The target is a DUF4738 domain-containing protein from Bizionia.

Target sequence: MKYRSLIFLIGCTIIFAGCDGRNRLHKTPKEVLQESKLLDSFSENTNYIPEEYTEIETDTILNNGFRVHIKTFSDMENSFLELTETESVNEKTRFREFKSDVTVFKDDAEIFHKTIDKAFFANQNESHELDLNLMTLLMVDVNQLPDASSNQLEEAQIEFYYLHTKRDYKLQYLLRIQPNGEFILSNFEN

Starting binder sequence: IIIRIITITTIITTVISIINRIERWDFIDRDYPPGERRERRERRIRRMRENLIRIAIQTIRRLL

All structures and binding outcomes here are computed predictions, and nothing has been measured.

## Mutant 1: positions 12 and 61

If I to P at position 12 and R to Y at position 61 are tested together, the mutant is predicted to come out far behind the starting design. Binder I12 originally rests against target I10, while binder R61 has no consistent partner. The mutant cannot be placed reliably on the target. Proline probably disrupts the first helix, though the two mutations are not separated. Neither is kept.

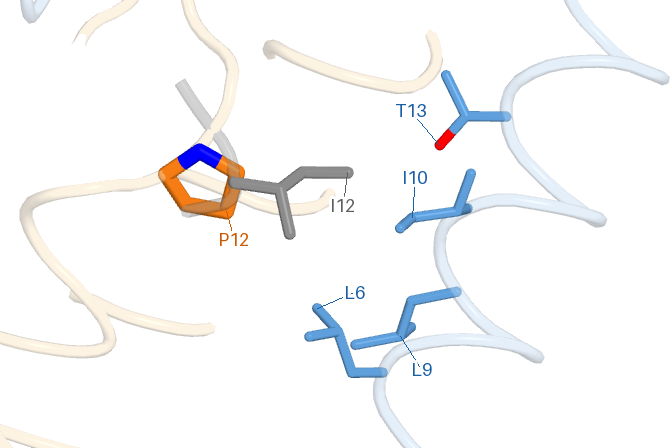
I to P at position 12, overlaid on the earlier pose, with the old side chain gray, the new one orange and target L6, L9, I10 and T13 blue. Here and below, any dashes link polar atoms that lie close in one sampled model; the text follows the consensus of the predictions, so the two can differ.

## Mutant 2: position 28

With the starting design as the baseline, I to F at position 28 keeps predicted affinity about level. Either side chain at this binder loop position lies against target F188. The mutant adds a backbone hydrogen bond to target Q172, but with no evident benefit, so I28 stays.

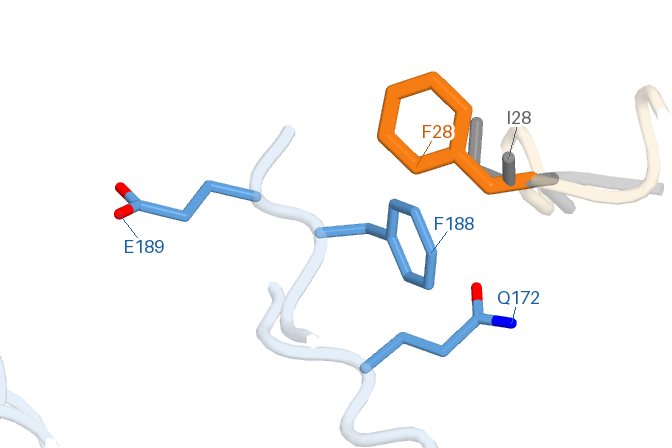
I to F at position 28, near target Q172, F188 and E189.

## Mutant 3: positions 12 and 21

The mutant with I to W at position 12 and R to L at position 21 shows essentially unchanged predicted binding. Binder W12 loses the contact with target I10. Binder L21 still meets target L163 and adds D168, but gives up arginine's hydrogen bonds to the target backbone at H164, T165 and R167. The pose shifts, with binder W25 leaving target L163 and binder R24 forming a salt bridge to target D168, which may offset the losses. Neither mutation is kept.

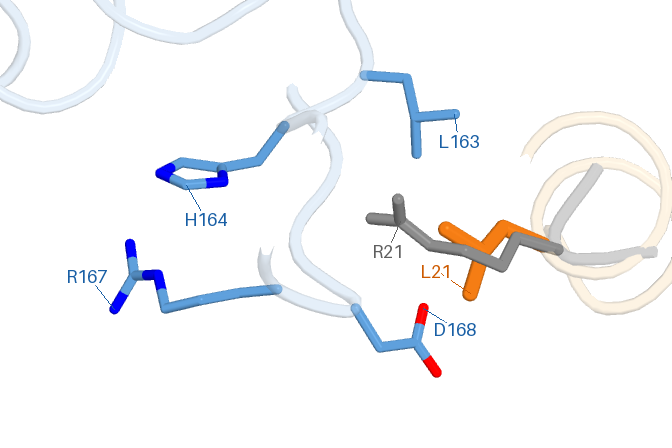
R to L at position 21, with the old binder overlaid on the new pose, near target L163, H164, R167 and D168.

## Mutant 4: positions 24 and 51

After R to Y at position 24 and N to R at position 51, the binder is expected to lose affinity relative to the starting design. Binder R24 only grazes target D168 and K170, whereas binder N51 sits against target I56. A long, charged arginine may fit poorly beside that hydrophobic residue, but the mutant has no dependable pose and either mutation could be responsible. Both are dropped.

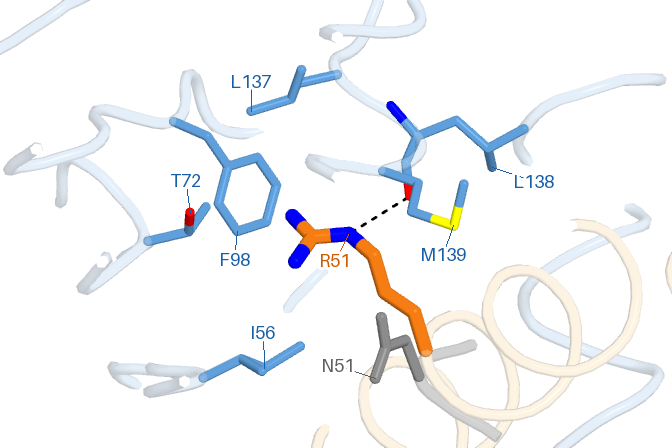
N to R at position 51, near target I56, F98 and L138.

## Mutant 5: position 28

In this model, I to G at position 28 appears to leave the binder no better or worse at binding. Contact with target F188 nearly vanishes, while binder W25 and F27 gain hydrogen bonds to target Q172 and binder D29 is no longer close to the like-charged target E159. The loop seems able to compensate, as both glycine and phenylalanine are tolerated. I28 stays.

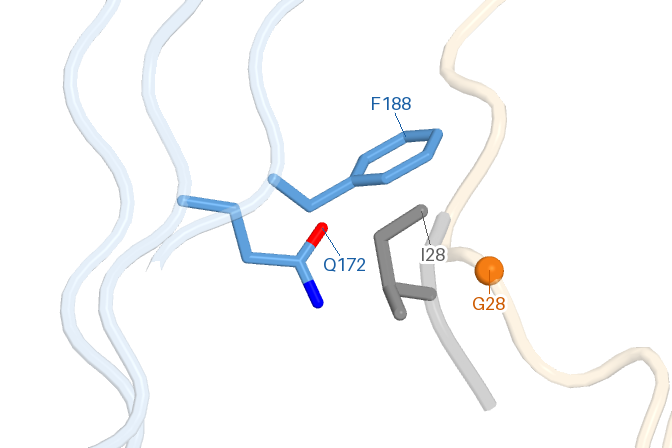
I to G at position 28, near target Q172 and F188.

## Mutant 6: positions 40 and 64

If the binder takes R to M at position 40 and L to Y at position 64, it is predicted to bind less strongly. Binder R40, in the second helix, makes a hydrogen bond to target N143 and a salt bridge with E159, neither of which methionine can replace. The binder's terminal L64 only brushes target T13, so losing arginine is the likelier cause, though no reliable pose supports this. Neither mutation is kept.

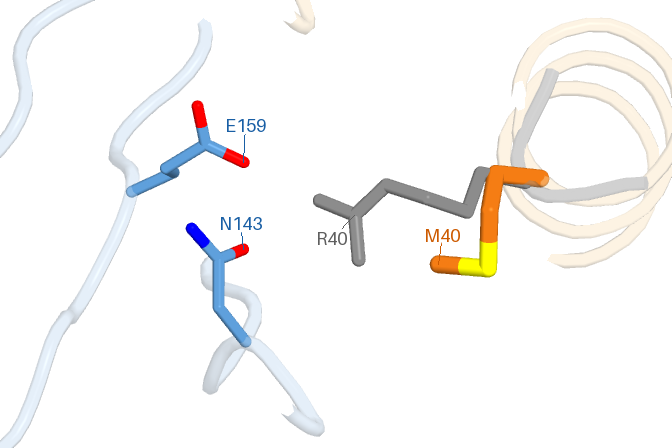
R to M at position 40, near target N143 and E159.

## Mutant 7: position 60

If I to K at position 60 is tested, it is expected to come out behind the starting design. Binder I60 has no persistent target contact and the mutant's placement is uncertain, so contacts do not explain the loss. A charge here might disturb the binder's own helix packing. I60 stays.

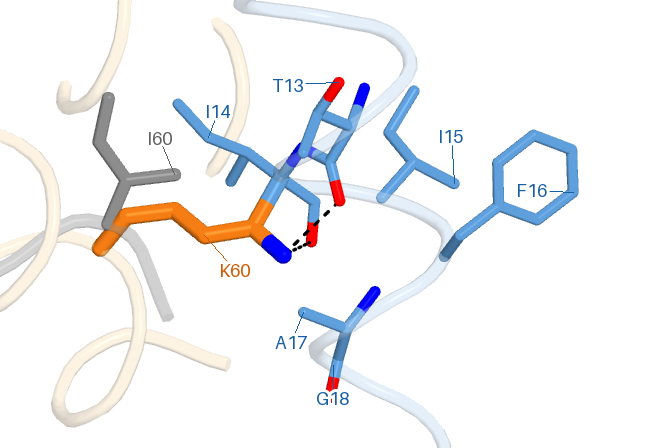
I to K at position 60, with target T13 through G18.

## Mutant 8: position 62

Against the starting design, R to K at position 62 keeps predicted affinity near baseline. Both side chains lie along target E51 and E52 and form a salt bridge with E52. Either positive group seems to satisfy this acidic loop. The binder retains R62.

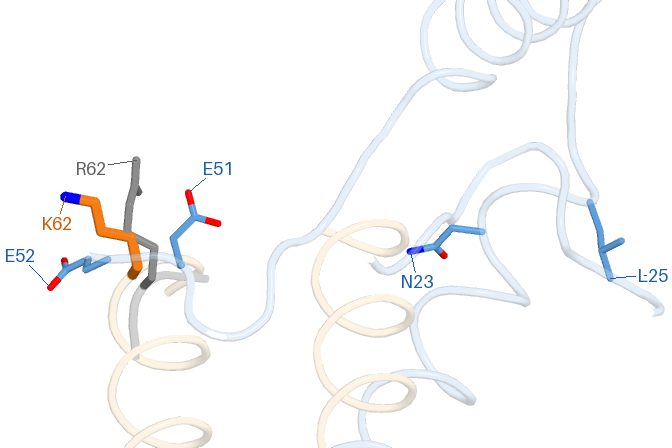
R to K at position 62, near target E51 and E52.

## Mutant 9: position 59

The mutant with T to S at position 59 shows greatly improved predicted binding. Binder T59 touches target E51 and hydrogen bonds to its backbone, whereas S59 bonds to the backbone of target Y48. Removing a methyl group while keeping the hydroxyl may let the second helix seat better.

Elsewhere, binder T14 meets target I49, binder R54 meets target T54, and binder N51 hydrogen bonds to the backbone of target L138. Binder I22 leaves target L138, binder R44 loses its salt bridge to target D141, and binder Q58 loses its hydrogen bond to target T54. This mutant becomes the best design so far.

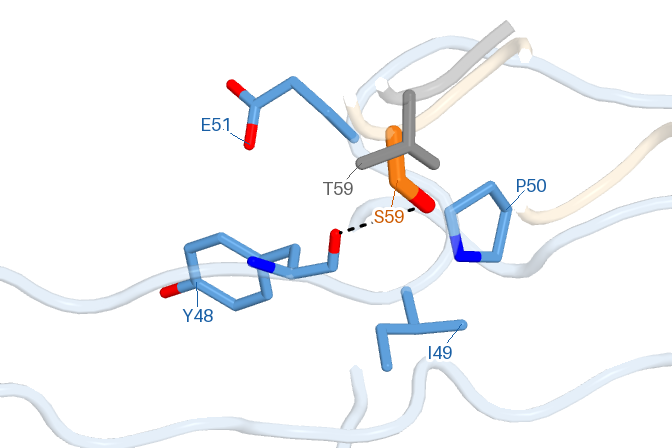
T to S at position 59, near target Y48, I49, P50 and E51.

## Mutant 10: position 59

After S to M at position 59, the binder is predicted to show a large loss in affinity relative to the best design so far. Methionine touches target I49 but forfeits the hydrogen bond to Y48. Binder T7, I11 and N51 also lose their packing against target N47, I49 and I56, respectively. With serine ahead of both threonine and methionine, this spot appears to suit a very small polar side chain. S59 stays.

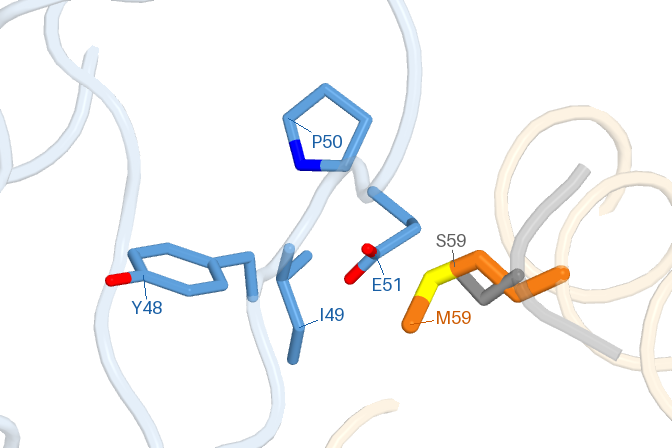
S to M at position 59, with the old binder overlaid on the new pose, near target Y48 through E51.

## Mutant 11: position 58

In this model, Q to V at position 58 appears to leave binding much as it is. Binder Q58 touches target T54 and makes backbone hydrogen bonds with E51 and E52, while valine simply rests against E52. Binder S59 gains a hydrogen bond to the target E51 backbone, and binder R54 leaves target T54. These exchanges may cancel out, and valine is not kept.

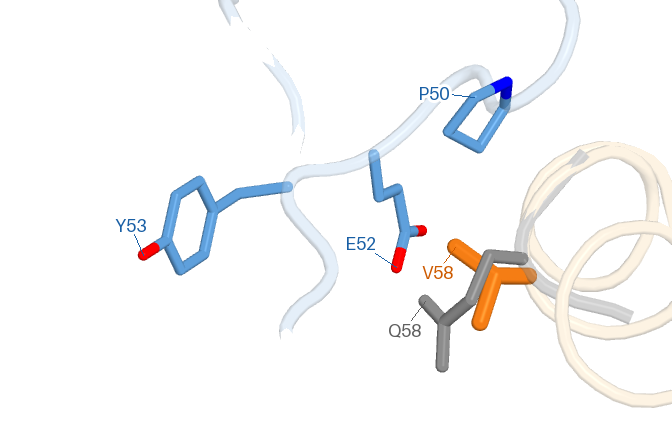
Q to V at position 58, with the old binder overlaid on the new pose, near target P50, E52 and Y53.

## Mutant 12: positions 14 and 15

If the binder takes T to I at position 14 and V to I at position 15, it is expected to bind more strongly. Binder I14 keeps the contacts with target I49 and F95 but loses threonine's hydrogen bond to target E82. Binder I15 just reaches target I49, where valine had no consistent contact. More nonpolar surface on the first helix plausibly suits this hydrophobic patch, although neither mutation can be credited alone. Both enter the best design so far.

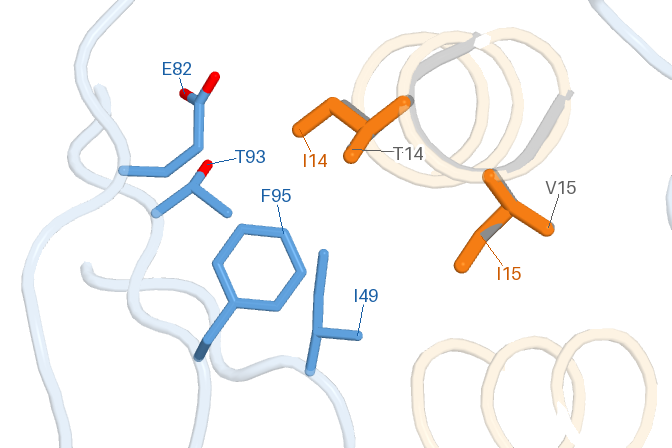
T to I at position 14 and V to I at position 15, near target I49, E82, T93 and F95.

## Mutant 13: position 55

If I to Q at position 55 is tested, it is predicted to come out behind the best design so far. Binder I55 sits against target I49, P50 and F98, and glutamine keeps only the latter two. Binder I14 also leaves target I49, and binder R54 leaves target T54 and I56. Contacts gained by binder I22 and S59 do not make up the difference. A polar amide seems ill suited to this nonpolar cluster, and I55 stays.

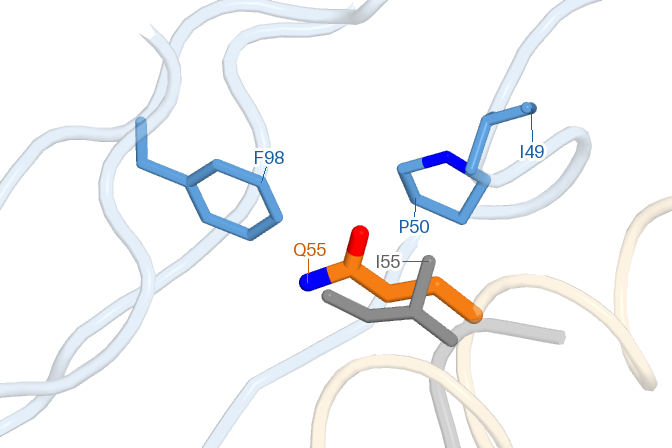
I to Q at position 55, near target I49, P50 and F98.

## Mutant 14: position 48

With the best design so far as the baseline, M to L at position 48 sharply lowers predicted affinity. Binder M48 spans target L138, M139 and Y161. Leucine misses Y161, and binder L52 loses contact with target L138. Both side chains are hydrophobic, so methionine's reach and flexibility probably matter more than hydrophobicity alone. M48 stays.

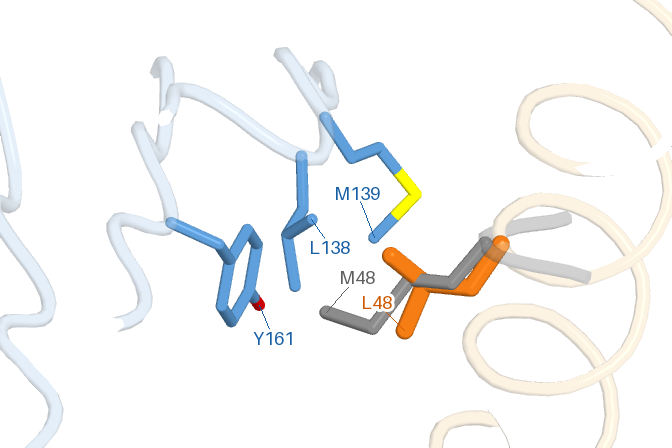
M to L at position 48, near target L138, M139 and Y161.

## Mutant 15: positions 9 and 58

The mutant with T to I at position 9 and Q to R at position 58 shows about the same computed binding. Binder position 9 loses a marginal contact with target I14. Binder R58 preserves glutamine's contacts and also lies against target E52, without forming a salt bridge, while binder L52 leaves target L138. The added charge brings no apparent advantage, and neither mutation is kept.

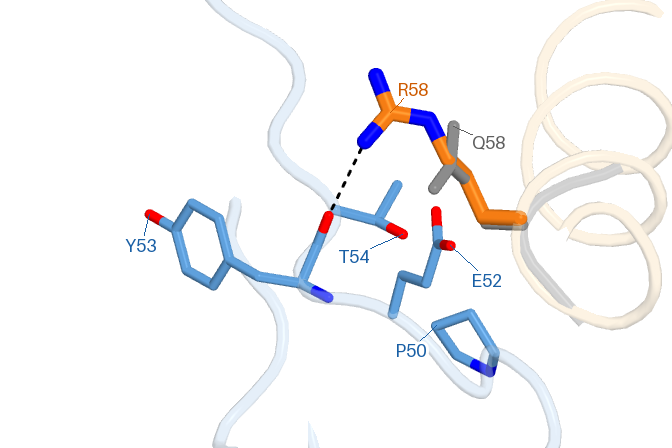
Q to R at position 58, near target P50, E52, Y53 and T54.

## Mutant 16: position 53

After I to M at position 53, the binder is expected to roughly match the affinity of the best design so far. Isoleucine has no consistent partner, whereas methionine reaches Y3 and L6 near the target's N terminus. These contacts seem to contribute little, and the binder retains I53.

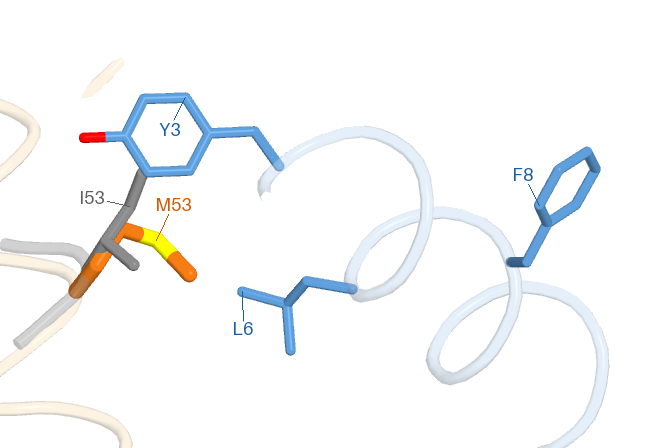
I to M at position 53, near target Y3, L6 and F8.

## Mutant 17: position 58

In this model, Q to T at position 58 appears to leave the binder better at binding the target. Threonine preserves the backbone hydrogen bonds with target E51 and E52 and adds a hydrogen bond to T54. Binder R54 gains a bond to the target E55 backbone, and binder R61 meets target E52. Since similarly shaped valine gave no gain in an earlier background, a hydroxyl on a short side chain is the likely advantage. T58 is carried forward.

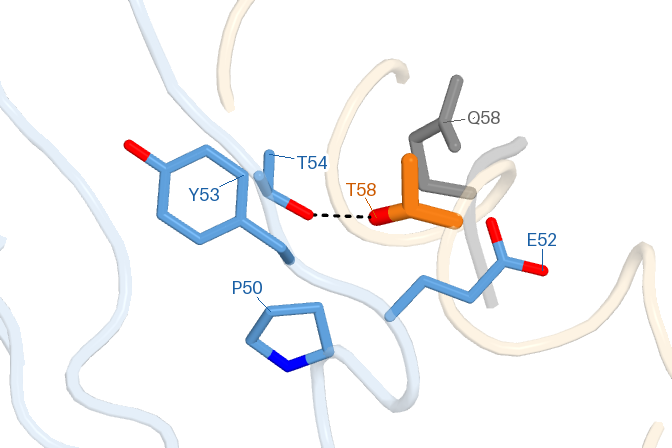
Q to T at position 58, near target P50, E52, Y53 and T54.

## Mutant 18: positions 7 and 51

If the binder takes T to S at position 7 and N to F at position 51, it is predicted to bind less strongly. Binder S7 trades packing against target N47 for hydrogen bonds to N45 and N47. Binder F51 keeps target I56 and adds packing with F98 and L138, but loses asparagine's hydrogen bond to the L138 backbone. The first helix gains contacts, while binder W25 and R61 lose their packing with target Y161 and E52, respectively. Both mutants with a bulkier residue 51 fare worse, hinting at crowding, though each carries a second mutation. Neither mutation is kept.

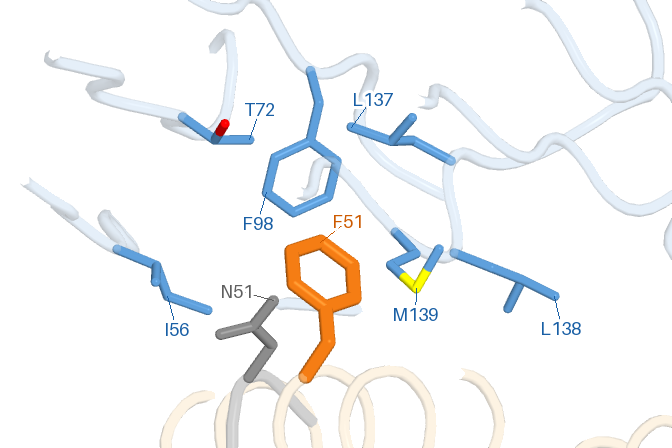
N to F at position 51, near target I56, F98 and L138.

## Final design

The best design overall is mutant 17, which is predicted to bind far better than the start. It carries T to I at position 14, V to I at position 15, Q to T at position 58 and T to S at position 59.

Final binder sequence: IIIRIITITTIITIIISIINRIERWDFIDRDYPPGERRERRERRIRRMRENLIRIAITSIRRLL

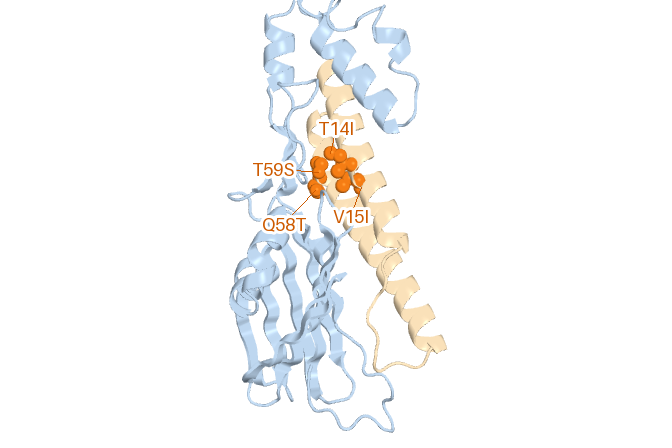
The whole final complex, with the target pale blue, the binder pale orange and side chains that differ from the start as orange spheres.

## What this target wants

The predictions favor small hydroxyl side chains beside target residues 48 to 54, with serine at binder position 59 and threonine at 58. They also favor well-fitted hydrophobic groups: binder M48 across target L138, M139 and Y161, binder I55 against target I49, P50 and F98, and the binder pair I14 and I15 by the patch around target I49 and F95.

Positive side chains complement the target's acids, with binder R44 and R47 near target D141 and binder R61 and R62 near target E52. Lysine serves about as well at 62. Binder R40 and N51 look worth keeping, although that evidence comes from double mutants. Binder positions 28 and 53 tolerate the substitutions tried, without benefit.

The predictions argue against bulk at binder position 59, leucine at 48, a polar amide at 55 and lysine at 60. Less certainly, they disfavor large residues at 51 and proline within the first helix.